# Reading an Antibody Interface on a DUF4286 Domain-Containing Protein

The target is a DUF4286 domain-containing protein from Bacteroidota; the sequence may be one domain of it: MIIYNVTIKVDWSIAEDWEKWMKEEYIPELLETGCFDKHQLVRLLQVDETEGPTYATQYYAPTLTKYDHYLQYYAPALRKKVTEKWGQKYVDFRTLMQVVE

The starting design is an antibody Fv, a heavy and a light variable domain, numbered sequentially along each chain: VH: QVQLKESGPGLVAPSQSLSITCTVSGFSRTSYAVHWVRQPPGKGLEWLGVILSIGIAHYNSALMSRVSISKDNSKSQVFLKMKSLQTDDTAMYYCARLVVKYYNGKRLEEYWGQGTSVTVSS VL: QAVVTQESALTTSPGETVTLTCRSSTGIDSTINYANWVQEKPDHLFTGLIGGTSLRAPGVPARFSGSLIGDKAALTITGAQTEDEAIYFCALSYYPLYVFGGGTKLTVL

Folding the sequences together gives this model.
Amino acid sequence: MIIYNVTIKVDWSIAEDWEKWMKEEYIPELLETGCFDKHQLVRLLQVDETEGPTYATQYYAPTLTKYDHYLQYYAPALRKKVTEKWGQKYVDFRTLMQVVE
Amino acid sequence: QVQLKESGPGLVAPSQSLSITCTVSGFSRTSYAVHWVRQPPGKGLEWLGVILSIGIAHYNSALMSRVSISKDNSKSQVFLKMKSLQTDDTAMYYCARLVVKYYNGKRLEEYWGQGTSVTVSS
Amino acid sequence: QAVVTQESALTTSPGETVTLTCRSSTGIDSTINYANWVQEKPDHLFTGLIGGTSLRAPGVPARFSGSLIGDKAALTITGAQTEDEAIYFCALSYYPLYVFGGGTKLTVL
């Protein structure tokens, strides 16, 4: 089991609209690729929120092959959608993890 | 109340091109994946391809030189285009939302259009 | 290209348990392949029954179940009813590809 984790800080000016858009549009579109079976959207606590809240979205792929397929065929289009919608009003960081239990 | 409805030409001459429109209504969001499937008379189903909500299309490798799928989100329409038709392309053609997976324990509903008949004949 | 094979026809009786099978020429790996089952009734009425190999679609009766048995995907009807007389298609998916089997005609007598 592979976890594709995206940590993202969004400006306060977009935070409410971004969270709604994630739930209603972006996450469903990403899951339609068939590369991930499960997701979780969380907000980070006890972090600096001067410029905005920080979230993490975790996508669970059954194998590294499924993740590599996502990266090759779908990730460019989905990442472009984020930048076209929100411009420079966010910063993000990606972590690829393997479930060990 | 989700509906998919196909509209096509009915009769097409050999070597000509086919264009079928799938009109989708009743979804709560405007972005959705649409599959195309056909059924020749007295035969089984053949998957033609899919267009994802993000606009990426994938095709049956046996047909990919002749098939293209596109969409217009502003009209809630998905288009199947197929060139160089022959008589063995005679079939019922369907657009459908086919469930490949369920995520987070929720099930997405599967929806099929009524189908449209296409006959390839001189 | 994978070839998906189903029984061409099966006959059962009301109340009996019947199992339809679905086999791929390239095998089924449960970590990357999913089996889906679709029912066709007269006038081209298609109903999705099973997705993700074992998950029933909403509104599908509990007598329908999906599983893997050995190297095959299976649709089991526990306590078949006369209204279950139909053609059943298996579809296997892997990445963006979706391949249908030839369909099994189930007769309930």

Every structure and outcome below is computed: a structure prediction model scores the interface, and no assay has tested any of it.

## 1. Heavy-chain Y32S/V100I with light-chain T31K

What is the predicted consequence of heavy-chain Y32S/V100I plus light-chain T31K for target engagement?

Probably stronger engagement, so this mutant becomes the current lead. Heavy-chain position 32, in CDR-H1, grazes target E32 both before and after. Heavy-chain position 100, in CDR-H3, has no steady contact either way. Light-chain K31, in CDR-L1, lightly touches target D37 and P62, where T31 touched P62 and T63. Elsewhere, heavy-chain Y103 gains packing on target P28, while heavy-chain R97 loses its salt bridge with target E32 and heavy-chain N104 loses hydrogen bonds to target H39. The contacts don't explain the gain, and the three replacements can't be separated.

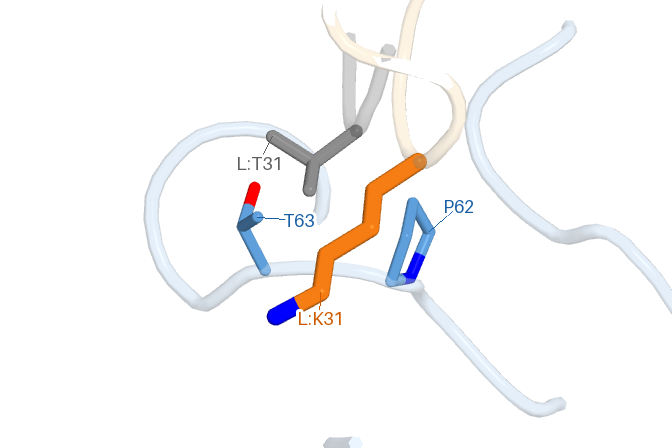
Close-up of light-chain T31K near target P62 and T63, with the old side chain in gray, the new one in orange and the target's residues in blue. Only one of the repeated predictions is pictured each time, with dashes for its possible hydrogen bonds; a bond that most other predictions lack is treated as absent in the text.

## 2. Heavy-chain H58Y

True or false: compared with the current lead, heavy-chain H58Y changes predicted binding very little?

False; predicted binding deteriorates sharply, and the lead stays as it is. H58 sits in CDR-H2, where it hydrogen-bonds to target Y74 and packs against its ring. For the tyrosine, the model settles on no reliable placement, so there are no new contacts to read. Tyrosine is also aromatic and can also hydrogen-bond, but it is larger, so a plausible inference is that the space beside Y74 suits histidine's size better.

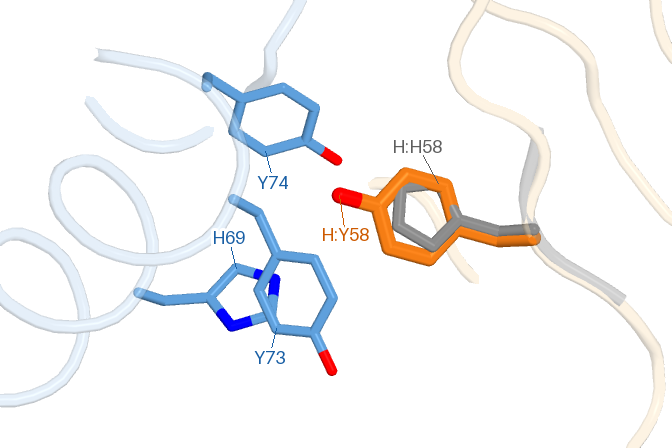
Close-up of heavy-chain H58Y, with the mutant laid onto the earlier design's pose, near target H69, Y73 and Y74.

## 3. Light-chain P96V

Does the light-chain P96V mutant bind the target more tightly or more loosely than the current lead, as far as the model can tell?

More tightly, by prediction, and it takes over as the current lead. P96, in CDR-L3, makes only slight contact with target Y74. V96 instead packs against target T33. Its neighbor, light-chain Y95, shifts too, giving up T33 and G34 and gaining K66, and heavy-chain Y103 loses P28. This replacement is made alone, so the gain belongs to it. The likely reason is that valine offers a compact, greasy surface that suits the methyl group of threonine.

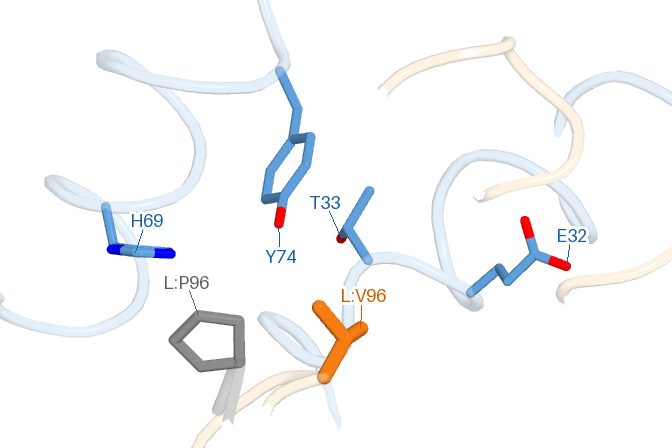
Close-up of light-chain P96V near target E32, T33, H69 and Y74.

## 4. Heavy-chain N104Y

Does heavy-chain N104Y leave predicted binding intact?

Yes, essentially untouched, and the lead is unchanged. N104 lies in CDR-H3 and has no steady target contact in the current lead. Y104 reaches a little further, but only brushes target K23 and H39. A large aromatic side chain can bury a good deal of surface, yet here it finds little to rest on, which fits a flat result.

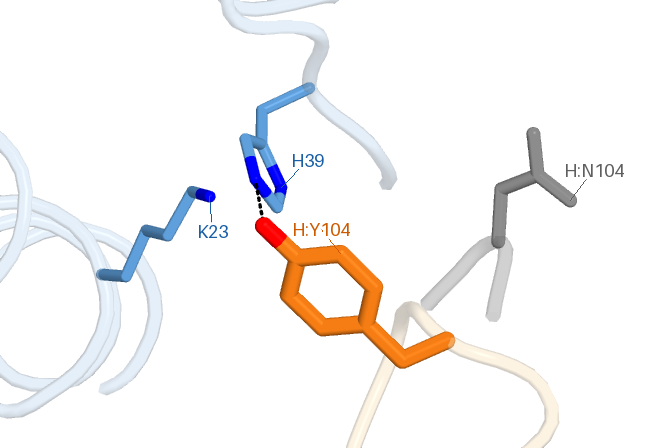
Close-up of heavy-chain N104Y, with the old binder laid onto the new pose, near target K23 and H39.

## 5. Heavy-chain S32H

Can heavy-chain S32H be ordered without worrying about losing binding?

Yes, binding is expected to hold steady, though without a gain, so S32 stays in the lead. This CDR-H1 position skims target E32 as serine and still only skims it as histidine. Heavy-chain L52 picks up packing on target T33, with no visible benefit in the prediction. The simplest inference is that a side chain at the margin of the interface has little influence, whichever of the two it is.

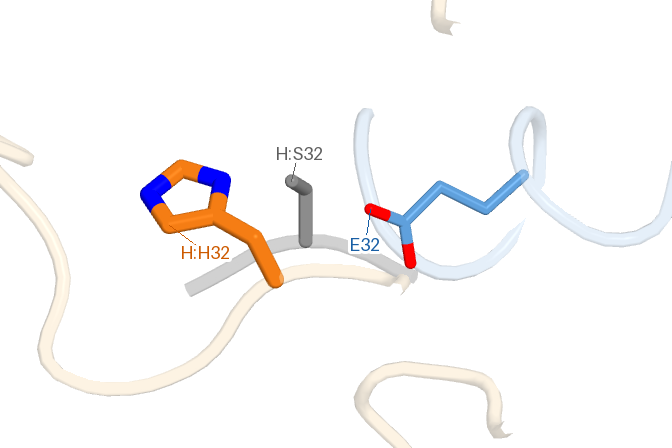
Close-up of heavy-chain S32H near target E32.

## 6. Heavy-chain Y102G/N104Y/E109L

Is the heavy-chain Y102G/N104Y/E109L mutant predicted to be the better binder here?

Yes, predicted better, and it becomes the current lead. All three positions are in CDR-H3. Y102 lightly touches target D37, and G102 lightly touches H39 instead. N104 has no steady contact, whereas Y104 now packs along target K38. Position 109 contacts nothing before or after. Around them, heavy-chain L98 gains packing on target E32 and heavy-chain I100 on L31 and E32, while light-chain I32 loses K66. Since N104Y alone is neutral in the earlier lead, the gain seems to depend on the combination, perhaps because glycine's flexibility lets the loop resettle.

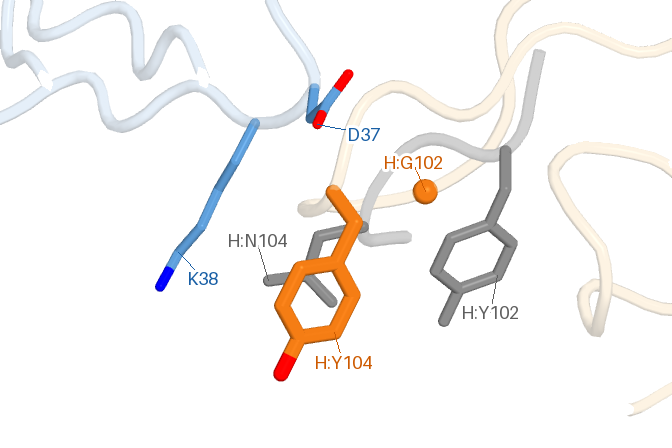
Close-up of heavy-chain N104Y and Y102G near target D37 and K38.

## 7. Heavy-chain S32T/I54R with light-chain I32A

What is the predicted consequence of heavy-chain S32T/I54R plus light-chain I32A for target engagement?

Probably much weaker engagement, so the lead stands. Heavy-chain I54, in CDR-H2, packs on target E29 and L78. R54 gains a salt bridge with E29 but trades L78 for A77 and brings its positive charge close to target K81. Heavy-chain T32 still only grazes target E32, and light-chain A32, in CDR-L1, keeps its backbone hydrogen bond to K66. Heavy-chain H58 also loses its packing on Y74, and light-chain K31 its packing on T63. The lost greasy contact and the repulsion from K81 may both contribute, but the three replacements arrive together.

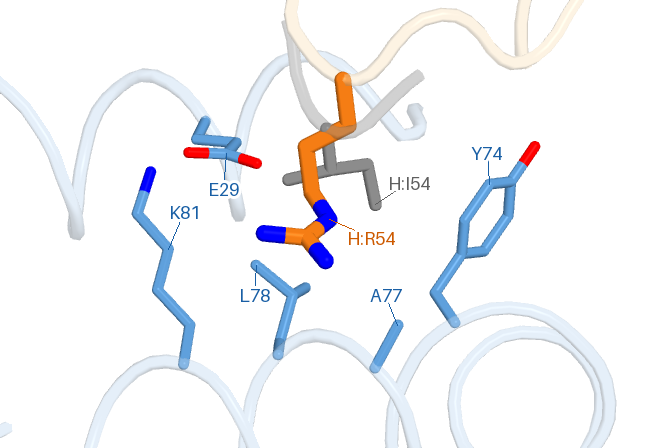
Close-up of heavy-chain I54R near target E29, Y74, A77, L78 and K81.

## 8. Heavy-chain V34T

True or false: compared with the current lead, heavy-chain V34T changes predicted binding very little?

True, and the lead keeps V34. This CDR-H1 residue has no steady contact with the target, as valine or as threonine. The two side chains are similar in size, and the polarity that threonine adds meets nothing on the target. Heavy-chain L98 does lose its packing on target E32, but the prediction doesn't register a cost.

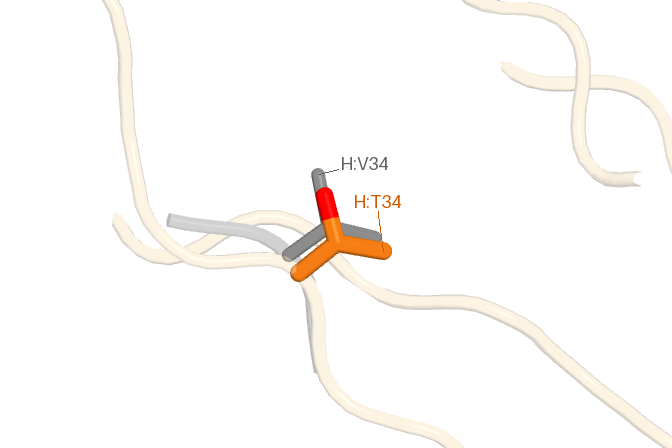
Close-up of heavy-chain V34T, with no target residue close enough to be drawn.

## 9. Heavy-chain K101S

Does the heavy-chain K101S mutant bind the target more tightly or more loosely than the current lead, by prediction?

More tightly, and it becomes the current lead. In the starting design, K101 in CDR-H3 forms a salt bridge with target D37 and also sits near the like-charged K66. By this stage it has no steady target contact, and neither does S101. What changes is nearby: the side chain of heavy-chain R107 gains a hydrogen bond to the backbone of target E32. The gain comes from this single replacement, but how it arises is unclear. Perhaps losing a long, charged side chain lets the loop settle.

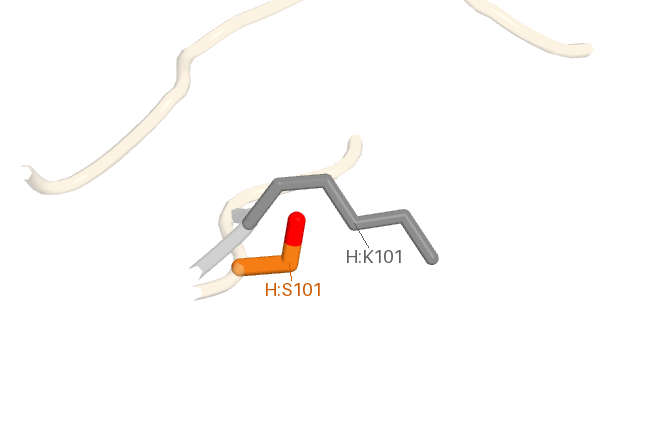
Close-up of heavy-chain K101S, with no target residue close enough to be drawn.

## 10. Heavy-chain G55D with light-chain Y34S/S93T

Does heavy-chain G55D plus light-chain Y34S/S93T leave predicted binding intact?

Yes, roughly unchanged, and none of the three is carried forward. Heavy-chain position 55, in CDR-H2, and light-chain position 93, in CDR-L3, lack steady contacts throughout. Light-chain Y34, in CDR-L1, is different: it hydrogen-bonds to target D37 and packs on it, and S34 does neither. Serine is too short to replace tyrosine's reach. That the prediction holds anyway suggests this contact contributes little, unless another replacement compensates.

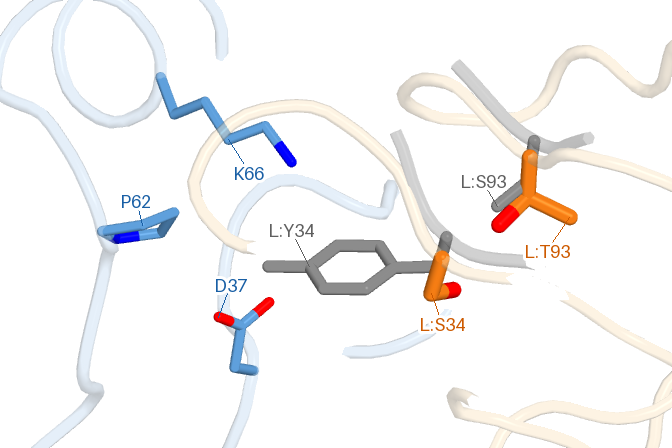
Close-up of light-chain Y34S and S93T near target D37, P62 and K66.

## 11. Heavy-chain V34T/G102Y with light-chain Y34S

Can heavy-chain V34T/G102Y plus light-chain Y34S be ordered without worrying about losing binding?

Yes, binding is expected to hold steady, and the lead is kept. Heavy-chain G102 barely meets target H39, while Y102 packs on K23, I27 and H39 and adds a backbone hydrogen bond to H39. Heavy-chain position 34 remains out of contact, and light-chain S34 again gives up D37. The new tyrosine contacts may offset the lost ones, but the combination can't show that. More contacts, in any case, don't guarantee a better prediction.

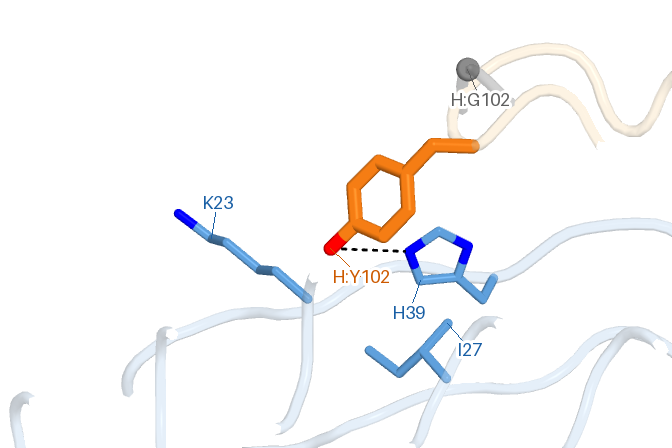
Close-up of heavy-chain G102Y near target K23, I27 and H39.

## 12. Heavy-chain H58L/Y104Q/R107T

Is the heavy-chain H58L/Y104Q/R107T mutant predicted to be the better binder here?

No, predicted far worse, and the lead remains. L58 only touches target Y74, losing histidine's hydrogen bond and packing. Q104 brushes D37 and K38, where Y104 packs firmly on K38. T107 merely touches L31, whereas the R107 side chain hydrogen-bonds to the backbone of L31 and E32. Heavy-chain I100 gains packing on P28, which evidently isn't enough. Leucine can't hydrogen-bond through its side chain, and threonine is much shorter than arginine, so several anchors weaken at once and the blame can't be divided.

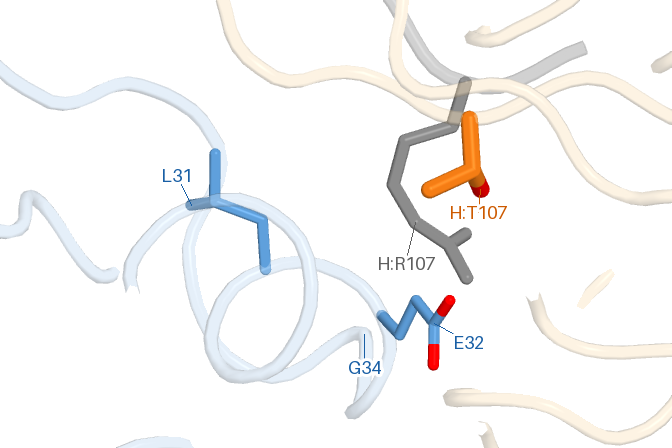
Close-up of heavy-chain R107T near target L31, E32 and G34.

## 13. Heavy-chain A57P/K106Q with light-chain Y34S

What is the predicted consequence of heavy-chain A57P/K106Q plus light-chain Y34S for target engagement?

Probably stronger engagement, and this mutant becomes the current lead. Heavy-chain positions 57, in CDR-H2, and 106, in CDR-H3, have no steady target contact before or after, and light-chain S34 once more drops Y34's contacts with D37. The gains are elsewhere: heavy-chain L52 packs on target E32, I100 on P28, and Y104 forms a backbone-to-backbone hydrogen bond with H39. In exchange, R107 loses its bond to the E32 backbone and light-chain K31 its packing on P62 and T63. Proline stiffens a chain, which may help CDR-H2, but nothing here isolates it.

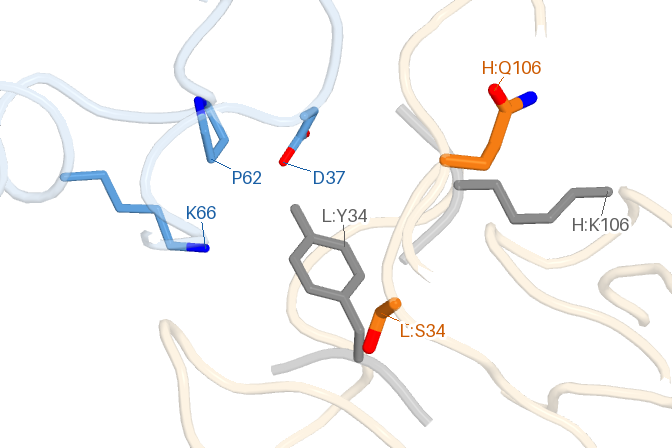
Close-up of light-chain Y34S and heavy-chain K106Q near target D37, P62 and K66.

## 14. Heavy-chain H58D/I100R with light-chain Y95R

True or false: compared with the current lead, heavy-chain H58D/I100R plus light-chain Y95R changes predicted binding very little?

False; predicted binding deteriorates badly, and the lead stays. Heavy-chain D58 hardly meets target Y74. R100 keeps L31 but loses the packing that I100 has on P28 and E32. Light-chain Y95 packs on C35, K66 and H69; R95 swaps C35 for G34 and places a positive charge beside the positive K66. Heavy-chain L98 and Y104 lose contacts as well. Charge in places that held greasy or aromatic side chains is a reasonable suspect, with no single culprit identified.

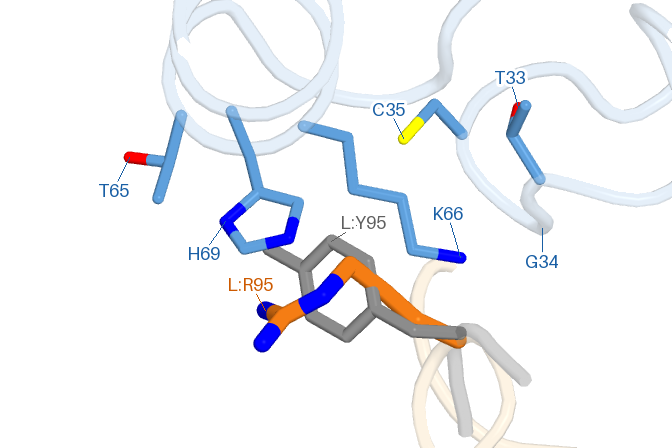
Close-up of light-chain Y95R near target T33, G34, C35, T65, K66 and H69.

## 15. Heavy-chain I56F/R107D with light-chain S30R

Does heavy-chain I56F/R107D plus light-chain S30R bind more tightly or more loosely than the current lead, by prediction?

Much more loosely, unfortunately, so the lead holds. Heavy-chain F56, in CDR-H2, keeps I56's packing on target Y74 and adds A77. The other two lose their contacts: R107's side-chain hydrogen bonds to the backbone of L31 and F36 vanish with D107, and light-chain S30's hydrogen bond to D37 vanishes with R30. Heavy-chain L98, I100 and Y104 also lose packing, despite a few new contacts elsewhere. Aspartate is shorter than arginine and oppositely charged, so it is a poor stand-in, though its share of the loss is unknown.

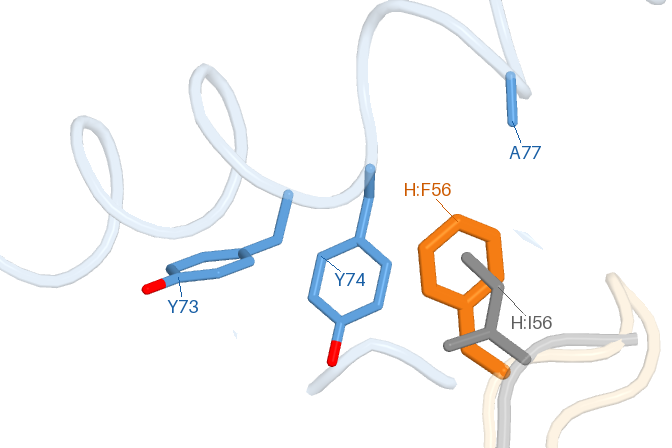
Close-up of heavy-chain I56F near target Y73, Y74 and A77.

## 16. Heavy-chain L98A/I100L with light-chain D29N

Does heavy-chain L98A/I100L plus light-chain D29N leave predicted binding intact?

No, it is predicted to impair binding severely, and the lead is retained. Heavy-chain A98 no longer reaches target E32, on which L98 packs. L100 keeps L31 and E32 but loses P28. Light-chain D29, in CDR-L1, forms a salt bridge with target K66, and N29, being neutral, can't. Heavy-chain Y104 also loses its backbone hydrogen bonds to H39. Each replacement gives something up, and their shares can't be told apart.

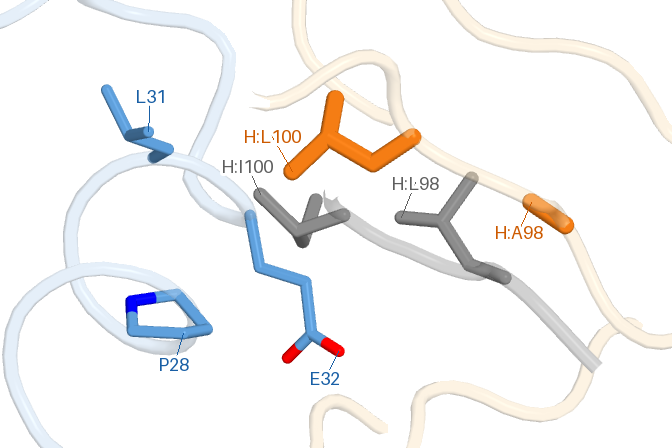
Close-up of heavy-chain I100L and L98A near target P28, L31 and E32.

## The design that emerges

The overall best is the mutant that brings in heavy-chain A57P/K106Q and light-chain Y34S, on top of the replacements carried forward before it. It is predicted to be far better than the starting design: VH: QVQLKESGPGLVAPSQSLSITCTVSGFSRTSSAVHWVRQPPGKGLEWLGVILSIGIPHYNSALMSRVSISKDNSKSQVFLKMKSLQTDDTAMYYCARLVISGYYGQRLLEYWGQGTSVTVSS VL: QAVVTQESALTTSPGETVTLTCRSSTGIDSKINSANWVQEKPDHLFTGLIGGTSLRAPGVPARFSGSLIGDKAALTITGAQTEDEAIYFCALSYYVLYVFGGGTKLTVL

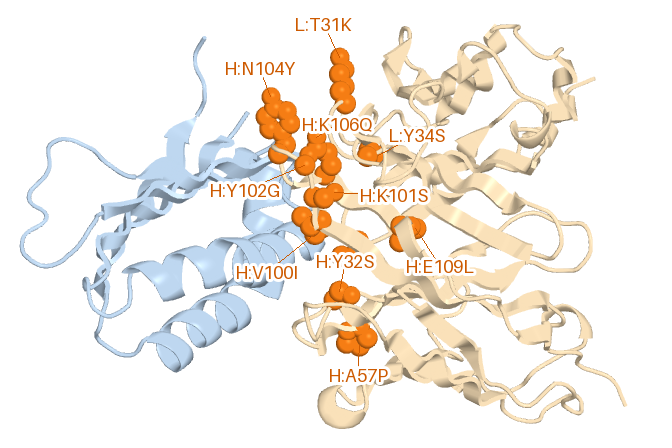
The whole final complex, with the target in pale blue, the binder in pale orange and the side chains that differ from the start as orange spheres.

## What this target wants from a binder

The predictions favor a heavy chain that grips the target's E24–E32 helix and Y74, with a light chain that covers T33 to D37 and K66.

At heavy-chain position 58, keep histidine against Y74: tyrosine alone is predicted far worse, and leucine and aspartate appear only in mutants that fall just as hard. Heavy-chain positions 52, 54, 56, 98 and 100 carry greasy side chains over E29, L31, E32, Y74 and L78. Arginine at 54 or 100 and alanine at 98 occur only in losing combinations, so avoiding them is sensible but not proven. Heavy-chain R107, which bonds to the target's backbone, deserves the same caution.

On the light chain, valine at 96 is favored on its own evidence. Aspartate at 29, opposite K66, and tyrosine at 95 look worth keeping, while Y34 seems dispensable, since serine there never accompanies a loss.

In CDR-H3, serine is favored over lysine at 101, and tyrosine at 104 appears to pay only in the right loop. Heavy-chain positions 32 and 34 tolerate modest changes. Above all, avoid adding positive charge near K66 and K81, and don't judge a design by its number of contacts alone.